# Editing a minibinder against cytosine deaminase

The target is cytosine deaminase: MPFDDEKGMQIAYEEALAGYNEGGIPIGACLIHEDGRVIGRGHNMRVQRGSMTLHAEISCFENCGRLPASITSKCTLYSTLSPCTMCTGSALLFKIPRVVFGENQTFVGGEDWLAKHKVKVINVQDQRCKDIMAKFIKEHPEIWNEDIGE

The starting design is a 69-residue minibinder: QPDIFYEFMSPADQEAYDRLNAKMFSGEGLSPAEGAELYAILRRAMQARRDNPEEAARQLDDFIEELRR

The two are predicted to dock like this:
């Protein structure tokens, strides 16, 4: 069954909106199995939980629960933003074969690292994802700088 | 296929989830209030799944067994 990337990006974007409405960084993610089942979703929780590690992708993985590679190796990870080094390493560890993200104009993460390990990487250039990040950064530049290690 | 969180929703939450999820993909999108409602449903379901690890493990076993068929 082919992946529905419009569905995956819509879910990731709704997570980003939820994060924004909570006062947090508007980055969302979801994990979808090749059978179409959503097996995880989440958003950046730096502000909401006082966390330095709960980027959208990590939040998504925590919400998946205890999954073996036999499941995660058949999934696509969707994120509204190019995944950082930490999240890239996690995707590689979990043997996720396909990563789709909304934009990399705000931030360029581990895209090259993923590609070198034969992960399929797709940037859909989703203007909604760019716009909500630009709005947040204008409002709270210090919070964004913290999240990217600056 | 429904989210893995669906079976951890109350019947009322499942009904609302089905309506909101369908609307989310309809092209109209969700209003801010509808988005907040959907997220509240999902948060409750995620928490219920975390609170019931044996049930979550059985769900995972069933999922793996489905993939073998």
């Amino acid at each position: 069954m082919p992946f529905d990337d419009e569905k995956g990006m819509q879910i990731a974007y709704e997570e980003a909106l939820a994060g924004y409405n909570e006062g947090g960084i508007p980055i969302g993610a979801c994990l979808i199995h090749e059978d179409g089942r959503v097996i995880g979703r989440g958003h950046n929780m730096r502000v909401q939980r006082g966390s330095m590690t709960l980027h959208a992708e990590i939040s998504c993985f925590e919400n998946c629960g205890r999954l073996p590679a036999s499941i995660t190796s058949k999934c696509t990870l969707y994120s509204t933003l190019s995944p950082c080094t930490m999240c890239t390493g996690s995707a590689l560890l979990f043997k996720i074969p396909r990563v789709v993200f909304g934009e990399n104009q705000t931030f360029v993460g581990g895209e090259d690292w993923l590609a070198k390990h034969k992960v399929k990487v797709i940037n859909v250039q989703d203007q909604r994802c760019k716009d909500i990040m630009a709005k947040f950064i204008k409002e709270h530049p210090e919070i964004w700088n913290e999240d990217i290690g600056e | 296929q429904p989210d893995i969180f669906y079976e951890f929703m109350s019947p009322a939450d499942q009904e609302a989830y089905d309506r909101l999820n369908a609307k989310m993909f309809s092209g109209e999108g969700l209003s801010p209030a509808e988005g907040a409602e959907l997220y509240a449903i999902l948060r409750r379901a995620m928490q219920a799944r975390r609170d019931n690890p044996e049930e979550a493990a059985r769900q995972l076993d069933d999922f793996i067994e489905e993939l073998r068929r």

The binder's N-terminal loop lies along target residues R37 to G40, with a backbone hydrogen bond between binder I4 and target V38. Binder helix 1 meets the target helix running from K7 to E14. Helix 2 crosses target R41 and N63, and helix 3 covers target H33, R37 and I71.

All structures and outcomes here come from computation, not from measurement. Each trial edits the parent sequence, meaning the best design so far, and is compared with it.

## Trial 1: P2E+R50N

Binder P2 only grazes target R37, while R50 in helix 2 hydrogen-bonds to target N63. As a variant of the parent sequence, P2E+R50N is predicted to be a far weaker binder. No reliable pose emerges, so the new contacts are unknown. Asparagine may be too short to replace the arginine, but the edits cannot be separated. Both are dropped.

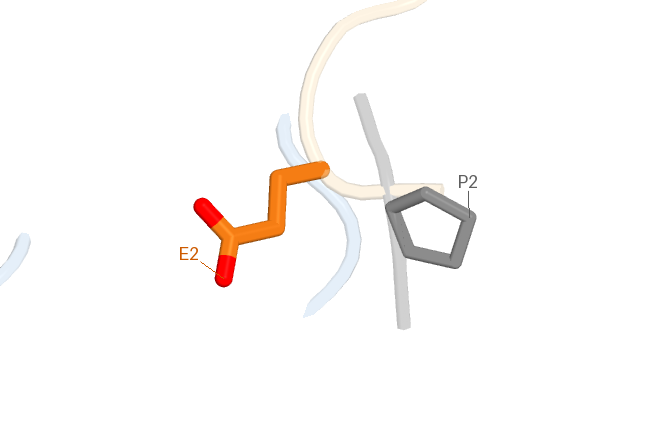
P2E is shown with no target residue near enough to draw; in the close-ups, old side chains are gray, new ones orange and target residues blue. These views use one predicted model apiece and draw its polar contacts as dashes; the text goes by what most predictions agree on, which may be fewer bonds.

## Trial 2: G35S+M46F

Both edits fall in binder helix 2, where G35 makes no steady contact and M46 rests against target R41 and N63. In the prediction, G35S+M46F appears beneficial to binding. S35 hydrogen-bonds to target E14, F46 keeps the methionine's partners, and binder D3 gains a hydrogen bond to the backbone of target V38. The added hydroxyl and the broad, rigid ring could each help. Both edits enter the parent sequence.

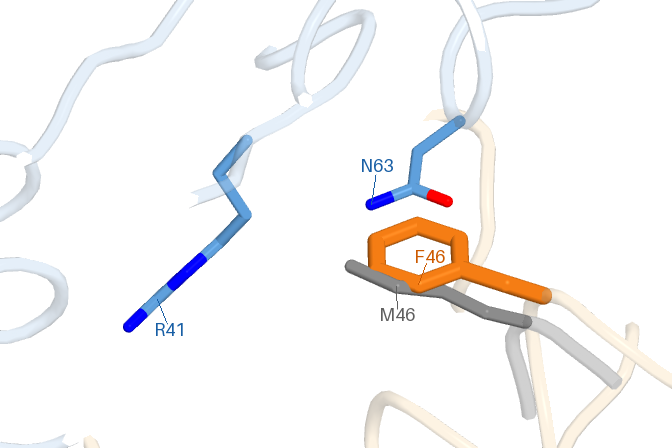
M46F is shown with target R41 and N63.

## Trial 3: P2K+F63W+I64E

Binder P2 lies at the fringe of target R37. In helix 3, F63 sits among target H33, R37, I39 and I71, and I64 touches target I71. What P2K+F63W+I64E produces is tighter predicted binding.

W63 keeps the old ring's contacts and adds a hydrogen bond to target D35, which phenylalanine has no donor to make. E64 still touches target I71 and hydrogen-bonds to target S70, while K2 remains peripheral. Adding polar bonds without giving up packing is the likely benefit, though no edit is isolated. All three are carried forward.

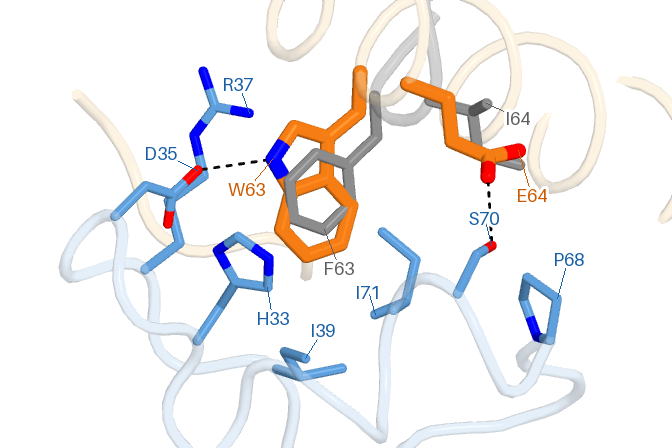
F63W and I64E are shown with target H33, D35, R37, I39, P68, S70 and I71.

## Trial 4: Q1Y+F5W+E64S

Binder Q1 brushes target R37, F5 lies against target V38 and I39, and E64 meets target S70 and I71. Following Q1Y+F5W+E64S, the modelled complex is much less stable.

Y1 reaches target D35 and R37, and W5 extends to target G40, R41 and the backbone of N63. However, S64 loses the bond to target S70, and the hydrogen bonds from binder D3 and R50 disappear. The larger rings may gain their contacts by displacing others. The parent sequence stands.

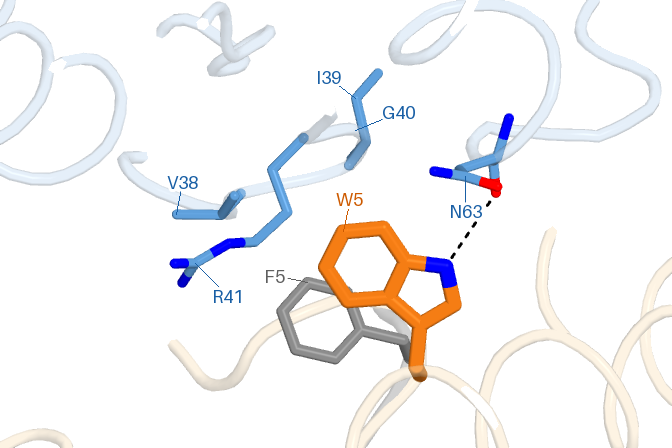
F5W is shown with target V38, I39, G40, R41 and N63.

## Trial 5: Y39Q

Y39, in binder helix 2, leans on target H43. With this mutant, predicted target binding is enhanced. Q39 hydrogen-bonds to target E15 and lies against target A18. A slim, flexible amide probably suits this acidic edge better than a bulky ring, since it can turn to donate a hydrogen bond to the carboxylate. Y39Q joins the parent sequence.

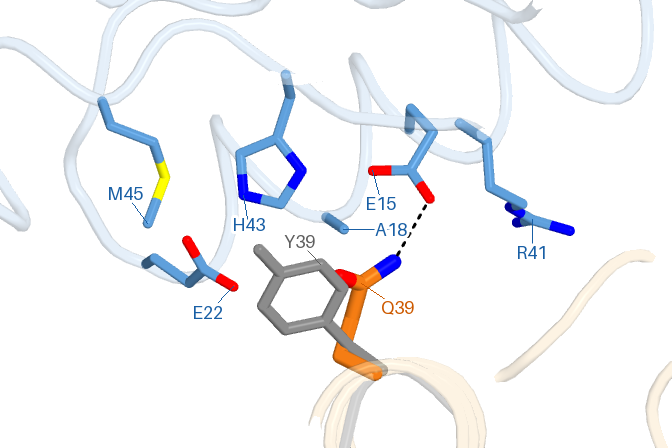
Y39Q is shown with target E15, A18, E22, R41, H43 and M45.

## Trial 6: Q39M+L60R+E66Q

Binder Q39 bonds to target E15, L60 touches target L67, and E66 forms a salt bridge with target R37. With Q39M+L60R+E66Q, the computed affinity falls.

M39 touches target E15 and A18 but offers no hydrogen bond, and binder S35 loses its bond to target E14. R60 bonds to the backbone of target R66 at the price of bringing like charges together. Q66 reduces the salt bridge to a hydrogen bond. Any of these changes could contribute, and none is kept.

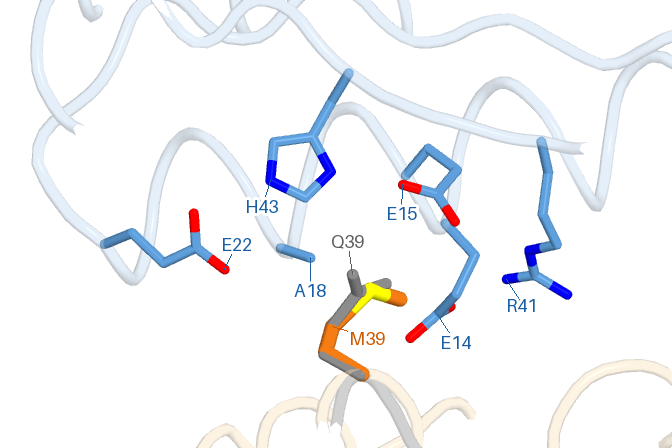
Q39M is shown with target E14, E15, A18, E22, R41 and H43.

## Trial 7: Q1N

Q1, at the binder's tip, has only a glancing contact with target R37. The Q1N variant is predicted to bind about as well as the parent sequence. N1 has no steady partner, while neighboring K2 settles against target R37. The terminal side chain seems to contribute little, and Q1 stays.

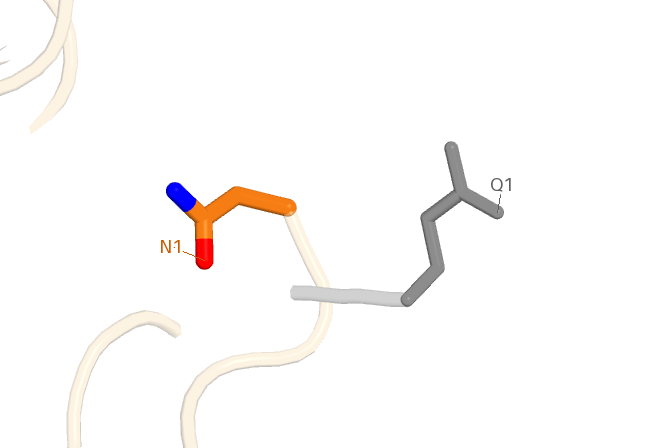
Q1N is shown with the old binder laid onto the new pose and no target residue near enough to draw.

## Trial 8: I4W

Binder I4 lies against target R37 and I39 and pairs its backbone with target V38. I4W appears inconsequential for predicted binding. W4 keeps these interactions and reaches target L67, while binder W63 loses some contact with target D35. There seems to be room for a larger hydrophobic group but no net reward, so I4 remains.

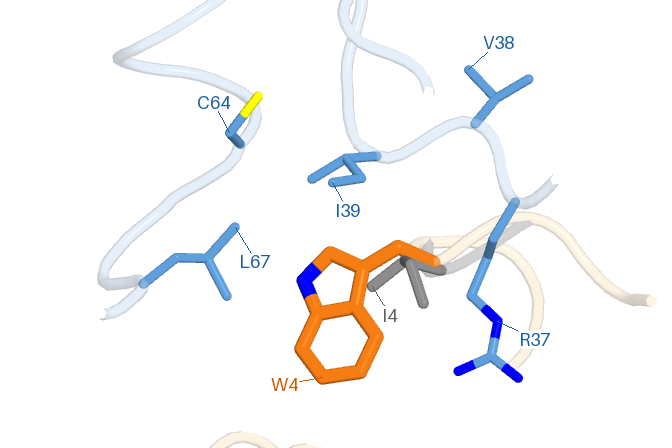
I4W is shown with target R37, V38, I39, C64 and L67.

## Trial 9: F25G+R49F+R50Q

F25, in binder helix 1, covers target K7, Q10 and I11. Binder R49 hydrogen-bonds to the backbone of target C64, and R50 now only skims target E62 and N63. What F25G+R49F+R50Q produces is far weaker predicted binding, with no dependable pose.

Glycine removes the whole ring and tends to destabilize helices, while phenylalanine cannot donate arginine's hydrogen bond. Weakening separate parts of the interface at once may explain the size of the loss. The edits are discarded.

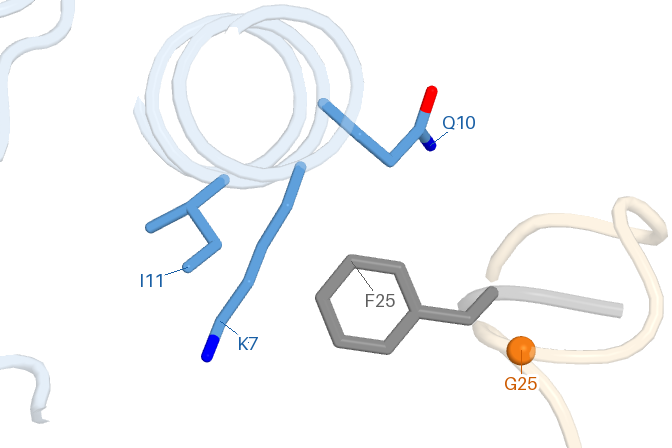
F25G is shown with target K7, Q10 and I11, the variant being laid onto the earlier design's pose.

## Trial 10: F25Y+F46M+E64I

Binder F25 meets target K7, Q10 and I11, F46 now touches target G40 and N63, and E64 bonds to target S70. Following F25Y+F46M+E64I, the complex is predicted to be less stable.

Y25 loses target Q10, M46 loses target G40, and I64 keeps target I71 without the bond to S70. Binder D3 and F5 also give up contacts with the target's V38 and I39 segment. The losses are too scattered to assign to one edit, and the parent sequence is unchanged.

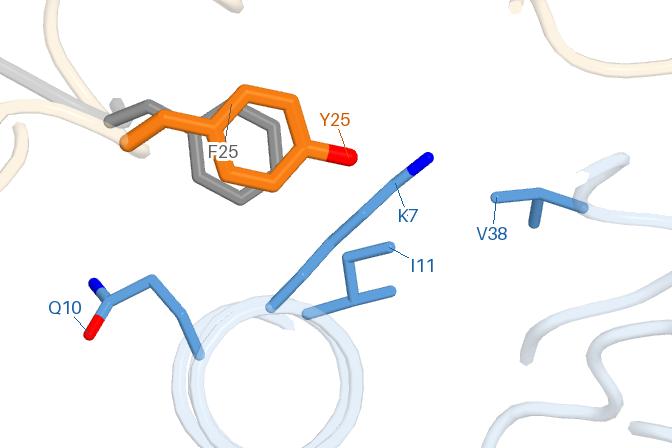
F25Y is shown with target K7, Q10, I11 and V38.

## Trial 11: K2D+L30R+E66Y

Binder K2 grazes target R37, loop residue L30 rests on target E14, and E66 pairs with target R37. For the mutant K2D+L30R+E66Y, modelled target binding is diminished.

D2 touches target R37, but Y66 hardly does, and that salt bridge is gone. R30 forms a new one with target E14, yet sits near the positive target R41. Binder M24 and F25 also slip off target E14 and I11. The new charge pair apparently fails to cover these costs, and the edits are set aside.

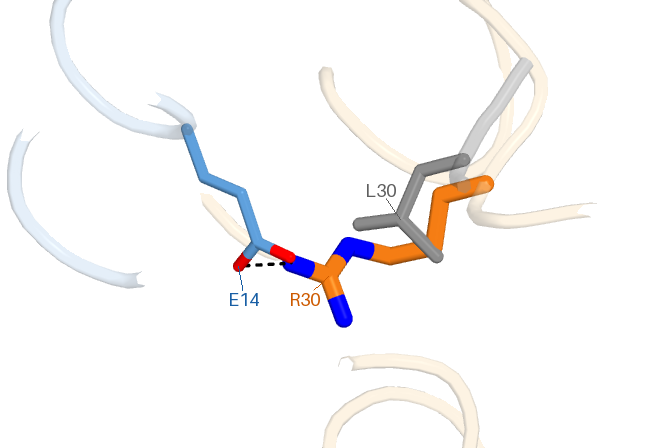
L30R is shown with target E14.

## Trial 12: F46M

Binder F46 lies against target G40 and N63. With F46M alone, the predicted affinity falls. M46 retains only target N63. As in trial 10, binder D3 loses its bond to target V38, and F5 leaves target V38 and I39.

This reversal supports a role for the phenylalanine in the gain of trial 2. Its ring may help seat the N-terminal loop in a way that flexible methionine does not. F46 is retained.

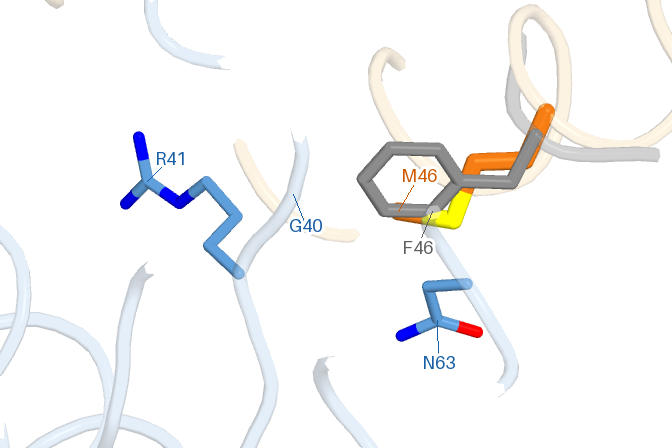
F46M is shown with target G40, R41 and N63.

## Trial 13: K2R

Binder K2 makes only faint contact with target R37. As a variant of the parent sequence, K2R is expected to be an equally effective binder. R2 is just as peripheral, and other contacts hold. The two positive side chains probably face mostly solvent, and K2 stays.

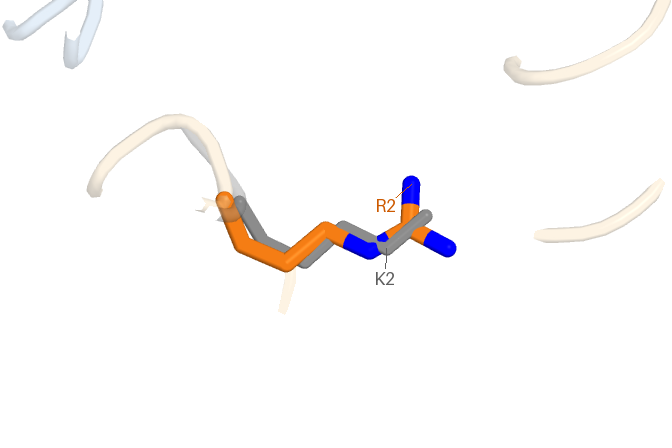
K2R is shown with no target residue near enough to draw.

## Trial 14: D3E

Binder D3 touches target V38 and hydrogen-bonds to its backbone. D3E appears to make little difference to computed binding. E3 keeps the touch but loses the bond, which suggests that this bond is dispensable by itself. Binder F46 also leaves target G40, as in trials 7 and 8, so that contact alone is unlikely to explain the ring's value. D3 remains.

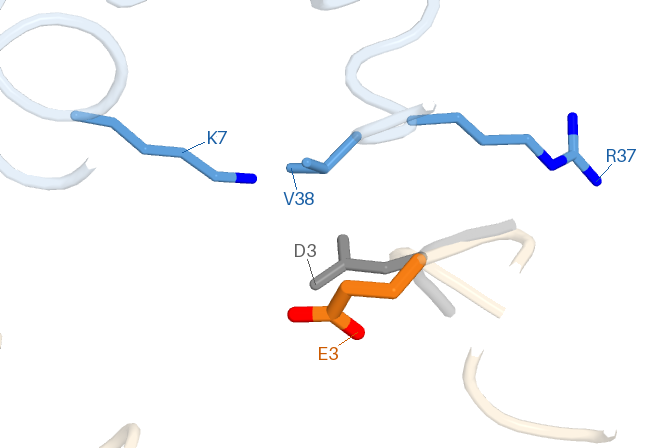
D3E is shown with target K7, R37 and V38.

## Trial 15: D3V+R49Q

Binder D3 and R49 hydrogen-bond to the backbones of target V38 and C64, respectively. What D3V+R49Q produces in the model is weaker binding.

V3 scarcely reaches the target, Q49 bonds instead to the backbone of target N63, and binder I4 loses its backbone pairing with target V38. That pairing may be the more important loss, since binder R49 makes the same switch to N63 without penalty in trial 8. Neither edit is kept.

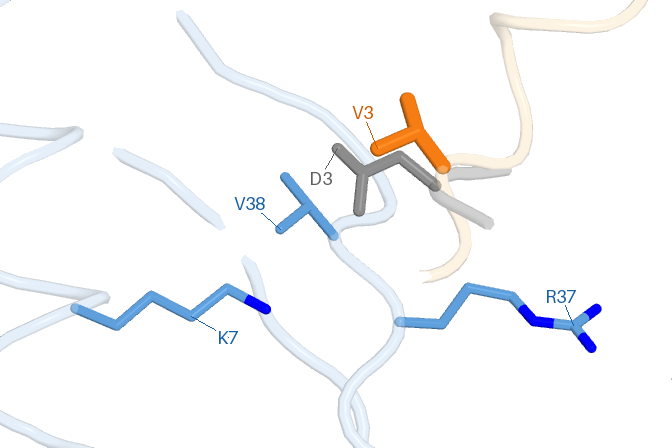
D3V is shown with target K7, R37 and V38.

## Trial 16: D3R+I4S+Q39R

Binder D3 and I4 hold the target strand around V38, and Q39 meets target E15 and A18. Following D3R+I4S+Q39R, the predicted complex is far less stable, and no trustworthy pose is found.

R3 may be repelled by target K7 and R37, S4 removes hydrophobic bulk, and R39 may be too long for its site despite the nearby acids. Without a pose these remain conjectures. The parent sequence stands.

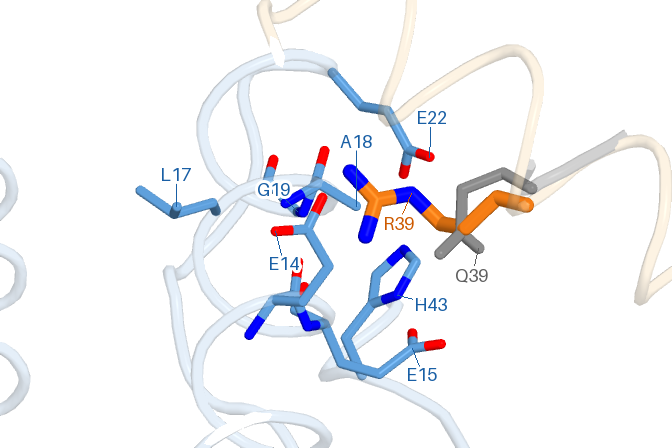
Q39R is shown with target E14, E15, L17, A18, G19, E22 and H43, the variant being laid onto the earlier design's pose.

## Trial 17: L42Y

L42, in binder helix 2, rests against target R41. With this mutant, predicted target binding is diminished. Y42 keeps the contact and adds a hydrogen bond to target R41, but binder D3 loses its bond to target V38, F5 leaves that residue, and F46 leaves target G40. The larger ring may nudge its neighbors out of place. L42 is retained.

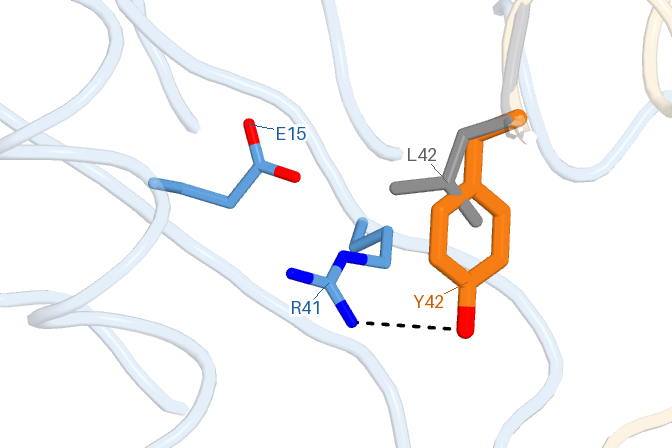
L42Y is shown with target E15 and R41.

## What the target wants from a binder

The best design is the parent sequence established in trial 5: QKDIFYEFMSPADQEAYDRLNAKMFSGEGLSPAESAELQAILRRAFQARRDNPEEAARQLDDWEEELRR

It carries P2K+G35S+Y39Q+M46F+F63W+I64E. Its interface is modelled with confidence, and it is predicted to bind far better than the starting design.

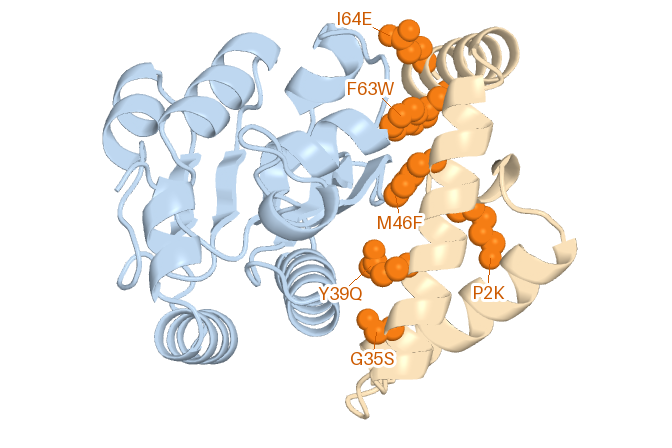
The whole final complex is shown with the target pale blue, the binder pale orange and side chains that differ from the start as orange spheres.

The predictions favor a binder loop paired with the backbone of target V38, with a hydrophobic residue at binder position 4 and phenylalanine at 5. In helix 2, single edits support glutamine at 39 facing target E15, a compact leucine at 42 against target R41, and phenylalanine at 46 beside target N63.

Other preferences rest on combined edits and are less certain. They include binder F25 over target K7, Q10 and I11, a serine hydroxyl at 35 for target E14, and arginines at 49 and 50 near target N63 and C64. In helix 3, the predictions favor tryptophan at 63 for the largely hydrophobic patch bordered by target D35, with glutamates at 64 and 66 for target S70 and R37.

The conservative swaps at binder positions 1 to 3 make little predicted difference. The changes to avoid appear to be stripping away hydrophobic anchors, placing arginine beside the target's own arginines, and adding bulk that wins a local contact while unseating the N-terminal loop.